# Antibody Fv mutations against a DUF1127 protein

A helical glutamate stood out in the binding site of the target, a DUF1127 domain-containing protein from Rhodobacterales: the starting antibody met it with hydrogen bonds, nonpolar contacts and a salt bridge. All structures and binding outcomes here were computed, not measured.

Target: MAFATDIRAAEAGIQDRIIAAYKGLVEKFERYNVYRTTFNELNALSNRDLADLGMHRSMIKRIAIEAAYT

Starting Fv: VH: EVQLVESGGGVVQPGGSLRLSCAASGFTFSSYAMHWVRQAPGKGLEWVSVINTDGSTIYYADSVKGRFSISRDDSKNSLYLQMNSLRTEDTALYYCAKSLWGTGPSVAALLQGMDVWGQGTTVTVSS VL: QSVLTQPPSASGTPGQRVTISCSGSSSNVRIILVNWYQQLPGTAPKLLIYSNNQRPSGVPDRFSGSKSGTSASLAISGLQSEDEADYYCAALGRGLRVVFGGGTKLTVL

Backbone model:
Amino acid sequence: MAFATDIRAAEAGIQDRIIAAYKGLVEKFERYNVYRTTFNELNALSNRDLADLGMHRSMIKRIAIEAAYT
Amino acid sequence: EVQLVESGGGVVQPGGSLRLSCAASGFTFSSYAMHWVRQAPGKGLEWVSVINTDGSTIYYADSVKGRFSISRDDSKNSLYLQMNSLRTEDTALYYCAKSLWGTGPSVAALLQGMDVWGQGTTVTVSS
Amino acid sequence: QSVLTQPPSASGTPGQRVTISCSGSSSNVRIILVNWYQQLPGTAPKLLIYSNNQRPSGVPDRFSGSKSGTSASLAISGLQSEDEADYYCAALGRGLRVVFGGGTKLTVL
């Protein structure tokens, strides 16, 4: 009884760690998609279009990183 | 349970002032940009303002610029909107909303969706 | 004074696929980083789609977004009666402000 209970507790702890790792991976993928989409969308704009948004092309990478990762 | 609760709405005459509050709970308030969005009766959504995490980046819709002031108090988990020189066209249900992701102090707050909204507080400006 | 144009209404029957369009104020105005919101009657808006085509957690995959340079589309497949709501697109506008479309009232027949 005690040994079987310890194995089930350890298996539950392992499952919880696997679920947390999976959620962490999914969040990292979603963050990268935000970065990639933001960068690609801004980078496709002309310099005039960027200026209309209040941006300069030199800011695009920083803005995309900050939108996704900070 | 992520939650936003607006308060401070009421009836005021044109030229009057109101201060709206938004109480946040269930998330790290200081890590998120916050927005105000309004909806006039029977009309669509109109974005009003945003404030980033440290208050260094603030933007307003042209329709309210110079009359409204957004602020935050992270120690109270609260967002505010001071509304001065109110006009009849400011009559609306006012929502607060949080940005989808935590953002730094940059303009990046404008590039994200608003994933959690309050139920709104009603402002009526009439003579 | 919406700078994003949506049809004022849309309709479908249960099980059908419906699309709602969102475009800039003219055909040559680019829109970027489109979000979609659902507003059920008497409730606050709910985020359905962000970054053109991504679903936040808890949004069913029958909701999908797509975008070309000047327009965006929300698609709802397997239409259900609870999908009857107002739908708004939003995008980044001039001077680093958020702009909403005028909204589309979806009726499920």
């Amino acid at each position: 009884m005690a040994f079987a209970t310890d194995i089930r507790a350890a298996e539950a702890g392992i499952q919880d760690r696997i679920i947390a790792a999976y959620k962490g991976l999914v969040e990292k993928f979603e963050r990268y998609n935000v970065y990639r989409t933001t960068f690609n969308e801004l980078n496709a704009l002309s310099n005039r279009d960027l200026a209309d948004l209040g941006m300069h092309r030199s800011m695009i990478k920083r803005i995309a990183i900050e939108a996704a990762y900070t | 349970e992520v939650q936003l609760v607006e308060s401070g709405g009421g009836v005021v005459q044109p030229g009057g002032s109101l201060r709206l509050s938004c109480a946040a709970s269930g998330f790290t308030f200081s890590s998120y940009a916050m927005h105000w969005v309004r909806q006039a009766p029977g009309k669509g959504l109109e974005w009003v303002s945003v404030i980033n995490t440290d208050g260094s980046t603030i933007y307003y819709a042209d329709s309210v610029k110079g009359r409204f002031s957004i602020s935050r108090d992270d120690s109270k988990n609260s967002l505010y909107l001071q509304m001065n020189s109110l006009r009849t066209e400011d009559t609306a249900l006012y929502y607060c909303a949080k940005s989808l992701w935590g953002t730094g102090p940059s303009v990046a707050a404008l590039l994200q969706g608003m994933d959690v909204w309050g139920q709104g507080t009603t402002v009526t400006v009439s003579s | 004074q919406s700078v994003l144009t949506q049809p004022p209404s849309a309709s479908g029957t249960p099980g059908q696929r419906v699309t709602i369009s969102c475009s800039g104020s003219s055909s040559n105005v680019r829109i970027i980083l489109v979000n979609w919101y659902q507003q059920l009657p008497g409730t606050a808006p709910k985020l359905l789609i962000y970054s053109n085509n991504q679903r936040p957690s808890g949004v069913p995959d029958r909701f999908s977004g797509s975008k070309s340079g000047t327009s965006a589309s929300l698609a709802i497949s397997g239409l259900q009666s609870e999908d009857e709501a107002d739908y708004y697109c939003a995008a980044l506008g001039r001077g680093l402000r958020v702009v909403f479309g005028g909204g589309t009232k979806l009726t499920v027949l």

Binder residues are marked HC (heavy chain) or LC (light chain) and numbered sequentially along each chain; unmarked residues are the target's. Initially, the LC covered that glutamate, E41, along with L45, D52 and L53, while CDR-H3 covered R31, V34 and the stretch from I63 to T70. Each candidate was made from, and compared with, the baseline, meaning the best design so far.

## LC L92→S

LC L92, in CDR-L3, rested against L53. With serine there, predicted binding deteriorated relative to the baseline. No reliable pose emerged, but a small polar side chain plausibly covered the target leucine less well.

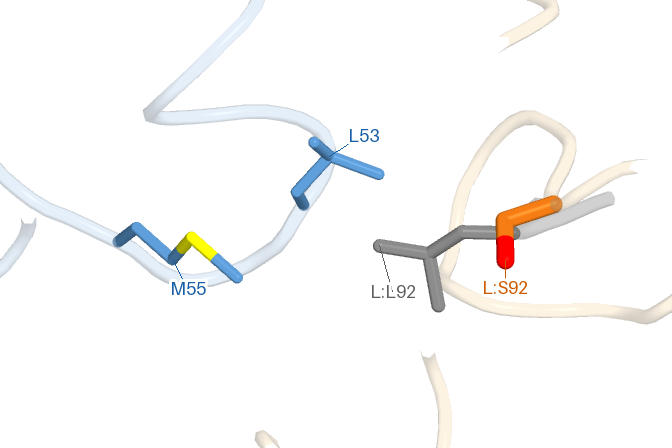
LC L92→S near L53 and M55, with the old side chain gray, the new one orange and target residues blue. Throughout, dashed lines are the polar contacts of just the one model drawn; the text goes by what most predictions agree on, which may be fewer bonds.

## HC V107→M and LC S51→T

HC V107 in CDR-H3 lay against I63, and LC S51 in CDR-L2 grazed V34 and T37. There was reason to expect stronger binding from this pair, and both mutations entered the baseline. Methionine reached M55 and M59 as well as I63, while threonine settled against T37. Fuller nonpolar contact probably helped, though neither mutation could be credited alone.

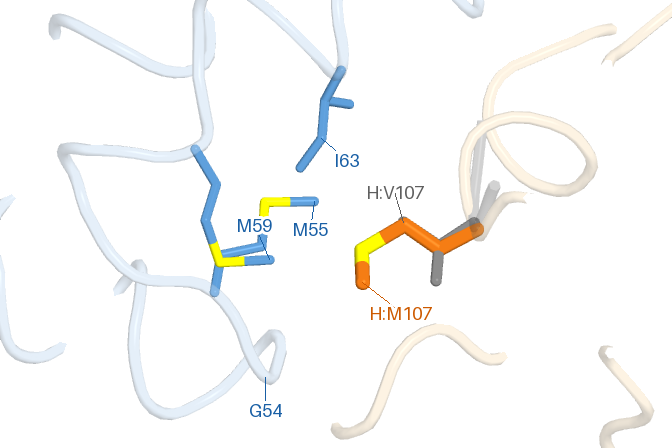
HC V107→M beside M55, M59 and I63.

## HC W101→R

HC W101 in CDR-H3 leaned on R31. When arginine was introduced, the modelled complex was tighter, and the mutation was kept. The arginine still lay against R31, despite their like charges, and hydrogen-bonded to the T70 backbone. Elsewhere, LC R30 formed a salt bridge with D49, LC Y50 bonded to R31, and LC Q54 met V34. A long hydrogen-bond donor may have suited the target's C-terminal backbone.

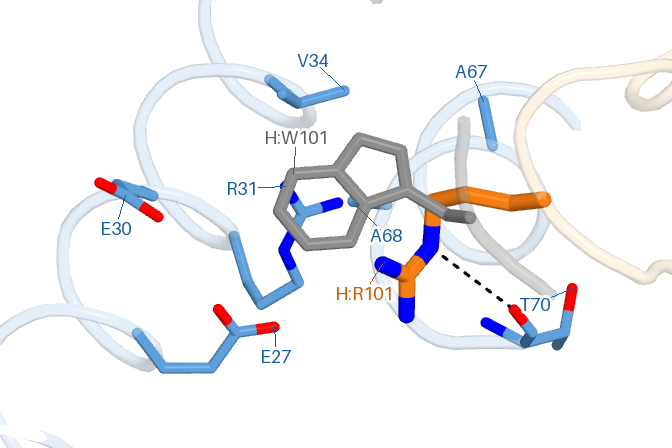
HC W101→R among E30, R31, A68 and T70.

## HC G102→Q and LC G95→K

HC G102 in CDR-H3 skimmed T70, and LC G95 in CDR-L3 shared a backbone-to-backbone hydrogen bond with D52. Carrying both mutations, the binder was impaired in predicted binding. The D52 bond survived, but glutamine only brushed E66 and T70, and LC Y50 and LC Q54 lost their contacts. The new side chains apparently added little in return for glycine's flexibility.

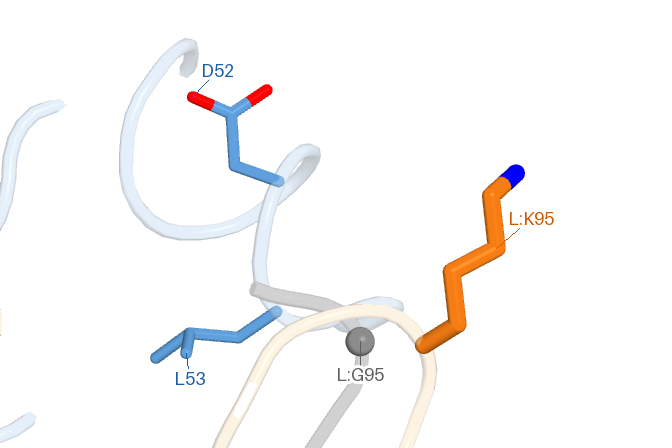
LC G95→K beside D52 and L53.

## HC R101→D and HC T103→N

HC R101 touched R31 and bonded to the T70 backbone, while nearby HC T103 grazed E66 and T70. Computed binding deteriorated with this pair. Aspartate made only faint contact with A67 and T70, and asparagine with T70. Losing arginine's reach and hydrogen bond was a likely cause, and the acid formed no salt bridge with R31 to compensate.

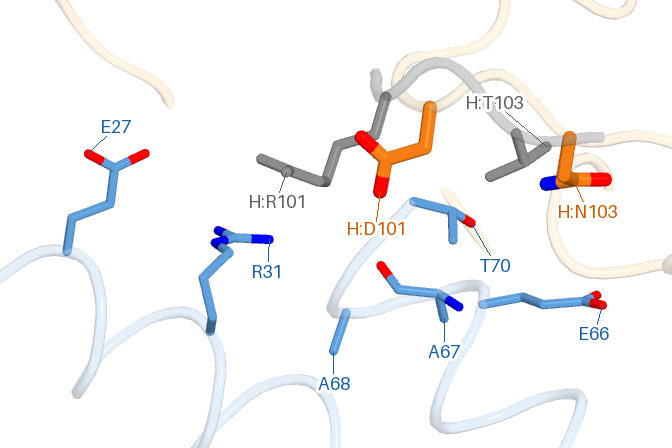
HC R101→D and HC T103→N near R31, E66, A67 and T70.

## LC L33→Q

LC L33 in CDR-L1 nestled against T37, T38 and E41, with its backbone bonded to E41. Glutamine was expected to make binding weaker. It kept that bond and added hydrogen bonds to T38 and E41, but fitted closely only against T38; the LC contacts gained with HC W101→R also vanished. Polar bonds seemed a poor substitute for leucine's fit.

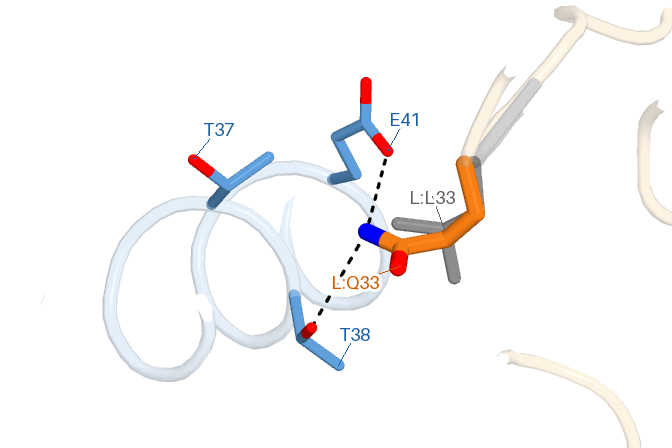
LC L33→Q beside T37, T38 and E41.

## LC Y50→V and LC G95→L

Framework residue LC Y50 hydrogen-bonded to R31, and LC G95 to the D52 backbone. When both were replaced, the predicted complex was weaker. Valine had no lasting contact, whereas leucine preserved the backbone bond and its loop gained contacts with L53 and G54. Tyrosine's lost reach may have mattered, but the effects were not separated.

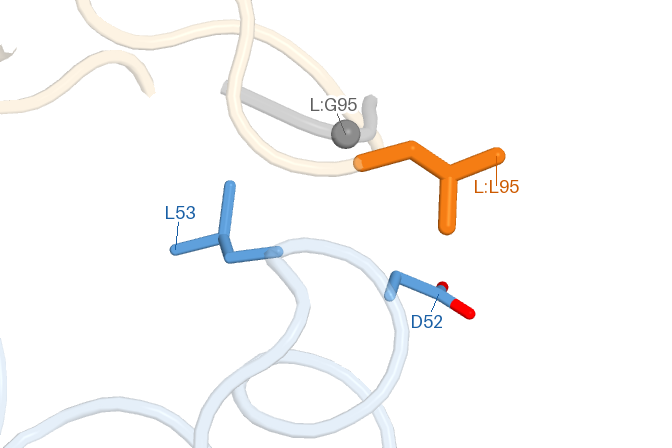
LC G95→L beside D52 and L53.

## HC L111→I

HC L111 in CDR-H3 sat against M55. Carrying isoleucine, the binder was about unchanged in predicted binding, so the baseline kept leucine. Isoleucine lightly touched T38, I63 and A67, and LC L33 gained contact with L42. The position appeared to tolerate a similarly sized hydrophobic residue.

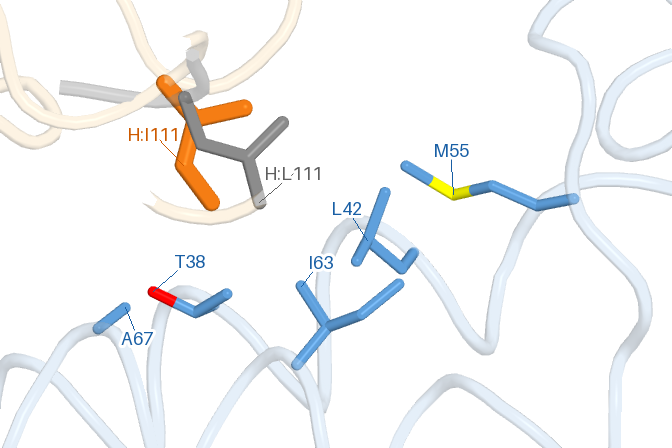
HC L111→I among T38, L42, M55, I63 and A67.

## HC M107→V and HC Q112→E

In CDR-H3, HC M107 contacted M55, while HC Q112 lay against A67 and bonded to its backbone. Predicted binding deteriorated sharply. The complex could not be placed with confidence, leaving no contacts to interpret. Shortening the methionine, adding an acid near the target's acidic C-terminal end, or both could have been responsible.

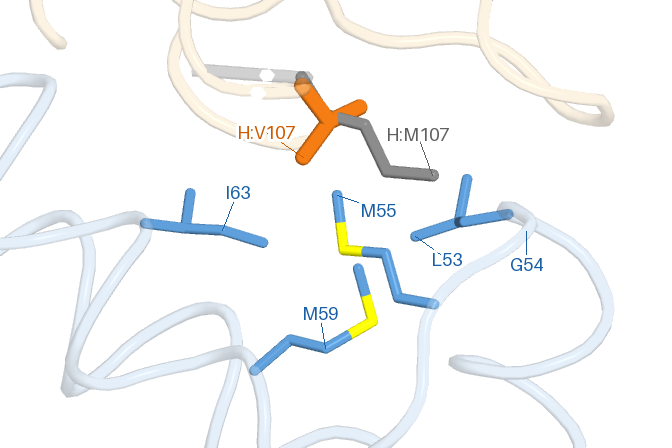
HC M107→V near G54, M55, M59 and I63.

## HC S106→A

HC S106 in CDR-H3 hydrogen-bonded to E66. There was reason to expect far weaker binding with alanine. It made no stable contact, although neighbouring HC P105 moved against E66. Since the mutation removed only a hydroxyl, that group's bond to the glutamate was probably important.

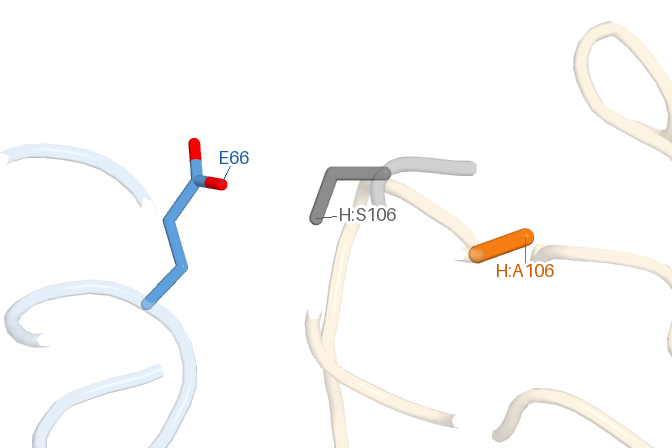
HC S106→A beside E66.

## LC R94→L

LC R94 in CDR-L3 made only glancing contact with D52. When leucine was introduced, the computed complex was much weaker. Leucine pressed against D52, and LC Y50 and LC Q54 lost their contacts. These changes hardly explained so large a drop, though positive charge may have been useful near the aspartate.

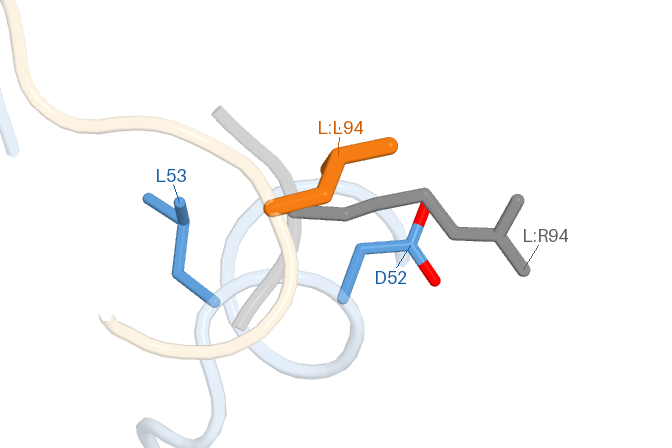
LC R94→L beside D52 and L53.

## LC I32→N

LC I32 in CDR-L1 lay across E41 and L45. Carrying asparagine, the binder was impaired in modelled binding. The new residue merely brushed E41, and the losses included the backbone bond from LC L33 to E41. Isoleucine's nonpolar bulk likely helped seat the loop on the helix.

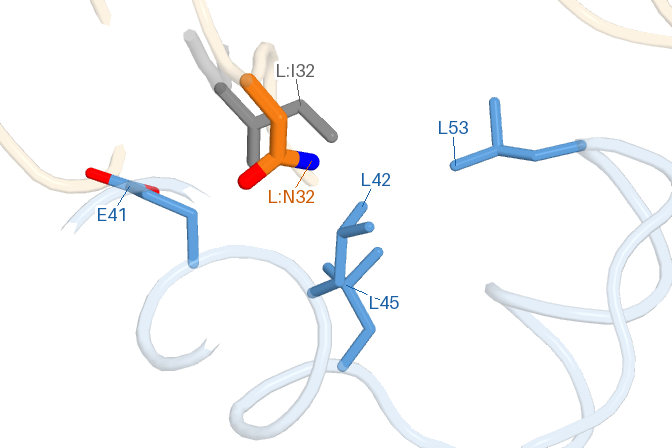
LC I32→N near E41, L42 and L45.

## HC Q112→I

HC Q112 touched A67 and hydrogen-bonded to its backbone. With isoleucine, predicted binding improved, and this candidate became the baseline. Isoleucine only grazed V34 and A67, but HC G102 gained a backbone bond with T70, and HC S106 gained contact with I63 and a backbone bond to E66. The benefit probably came from CDR-H3 settling differently. The LC contacts gained with HC W101→R disappeared, suggesting that they were dispensable.

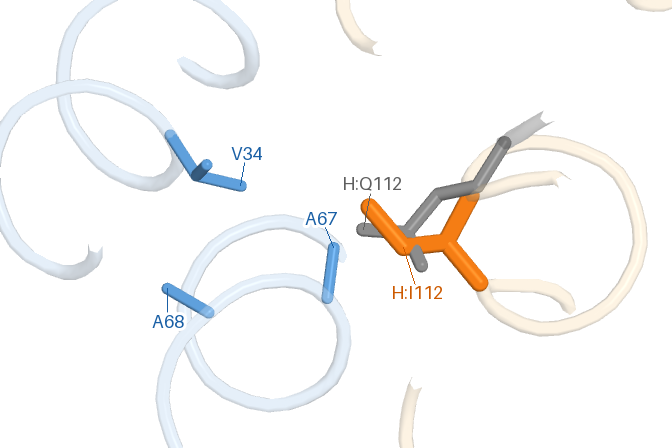
HC Q112→I near V34, A67 and A68.

## HC G104→Y and HC L111→S

In CDR-H3, HC G104 skimmed E66 and T70, while HC L111 loosely touched T38, L42, M55 and I63. The pair was expected to make binding far weaker. Tyrosine scarcely met E66, serine had no persistent contact, and HC S106 and HC M107 lost their fit against I63 and M55, respectively. Either bulk in place of glycine or lost hydrophobic filling could have displaced the loop.

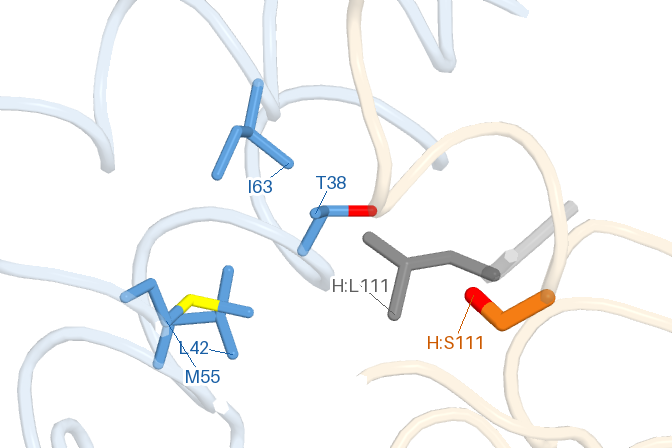
HC L111→S among T38, L42, M55 and I63.

## HC R101→Q and HC G104→D

HC R101 now formed a salt bridge with E30, bonded to the A68 backbone and lay against R31, A67 and T70; HC G104 grazed E66 and T70. When both were mutated, the modelled complex was much weaker. Glutamine bonded to R31 and the A67 backbone, aspartate sat near E66, and the recently gained backbone bonds were lost. The missing salt bridge and repulsion between the acids were both plausible causes.

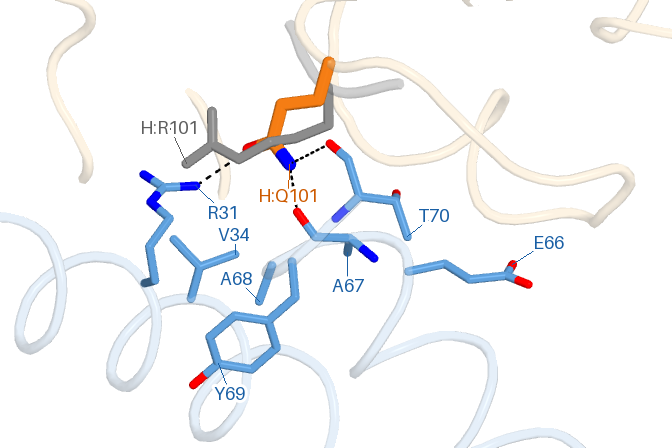
HC R101→Q near R31, A67, A68 and T70.

## LC L33→R

LC L33 fitted against T37, T38, E41 and L42, with its backbone bonded to E41. Carrying arginine, the binder was severely impaired in predicted binding. No dependable pose was obtained. As with glutamine, a polar side chain probably suited this snug position poorly, even with E41 nearby.

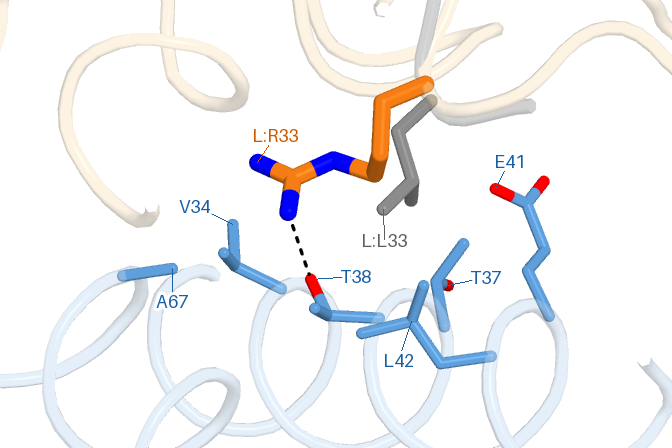
LC L33→R among T37, T38, E41 and L42.

## The resulting design

The best design combined HC W101→R, HC V107→M, HC Q112→I and LC S51→T. Its predicted binding was far better than that of the starting Fv, and its interface was modelled with moderate confidence.

Final Fv: VH: EVQLVESGGGVVQPGGSLRLSCAASGFTFSSYAMHWVRQAPGKGLEWVSVINTDGSTIYYADSVKGRFSISRDDSKNSLYLQMNSLRTEDTALYYCAKSLRGTGPSMAALLIGMDVWGQGTTVTVSS VL: QSVLTQPPSASGTPGQRVTISCSGSSSNVRIILVNWYQQLPGTAPKLLIYTNNQRPSGVPDRFSGSKSGTSASLAISGLQSEDEADYYCAALGRGLRVVFGGGTKLTVL

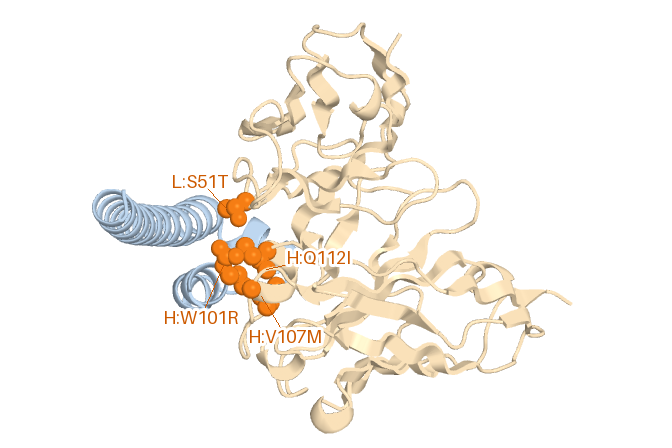
The whole final complex, with the target pale blue, the binder pale orange and side chains that differ from the start as orange spheres.

## What the target wanted from a binder

Around E41, the predictions favored aliphatic side chains at LC 32 and LC 33, with LC N52 and LC K67 supplying polar partners and LC T51 resting on V34 and T37. At the D52–L53 loop, they favored leucine at LC 92 and arginine at LC 94, beside the backbone bond from LC G95.

In CDR-H3, they favored arginine at HC 101 to reach E30 and the C-terminal backbone, and serine at HC 106 to bond with E66. Hydrophobic residues completed the loop: leucine or isoleucine at HC 111, isoleucine at HC 112 and, on the evidence of paired mutations, methionine at HC 107 against M55.

The predictions argued against polar replacements at LC 32, LC 33 and LC 92, and against removing the HC S106 hydroxyl or the LC R94 charge. Replacing the interface glycines or adding acids to CDR-H3 also fared poorly, although those changes were only tried in pairs.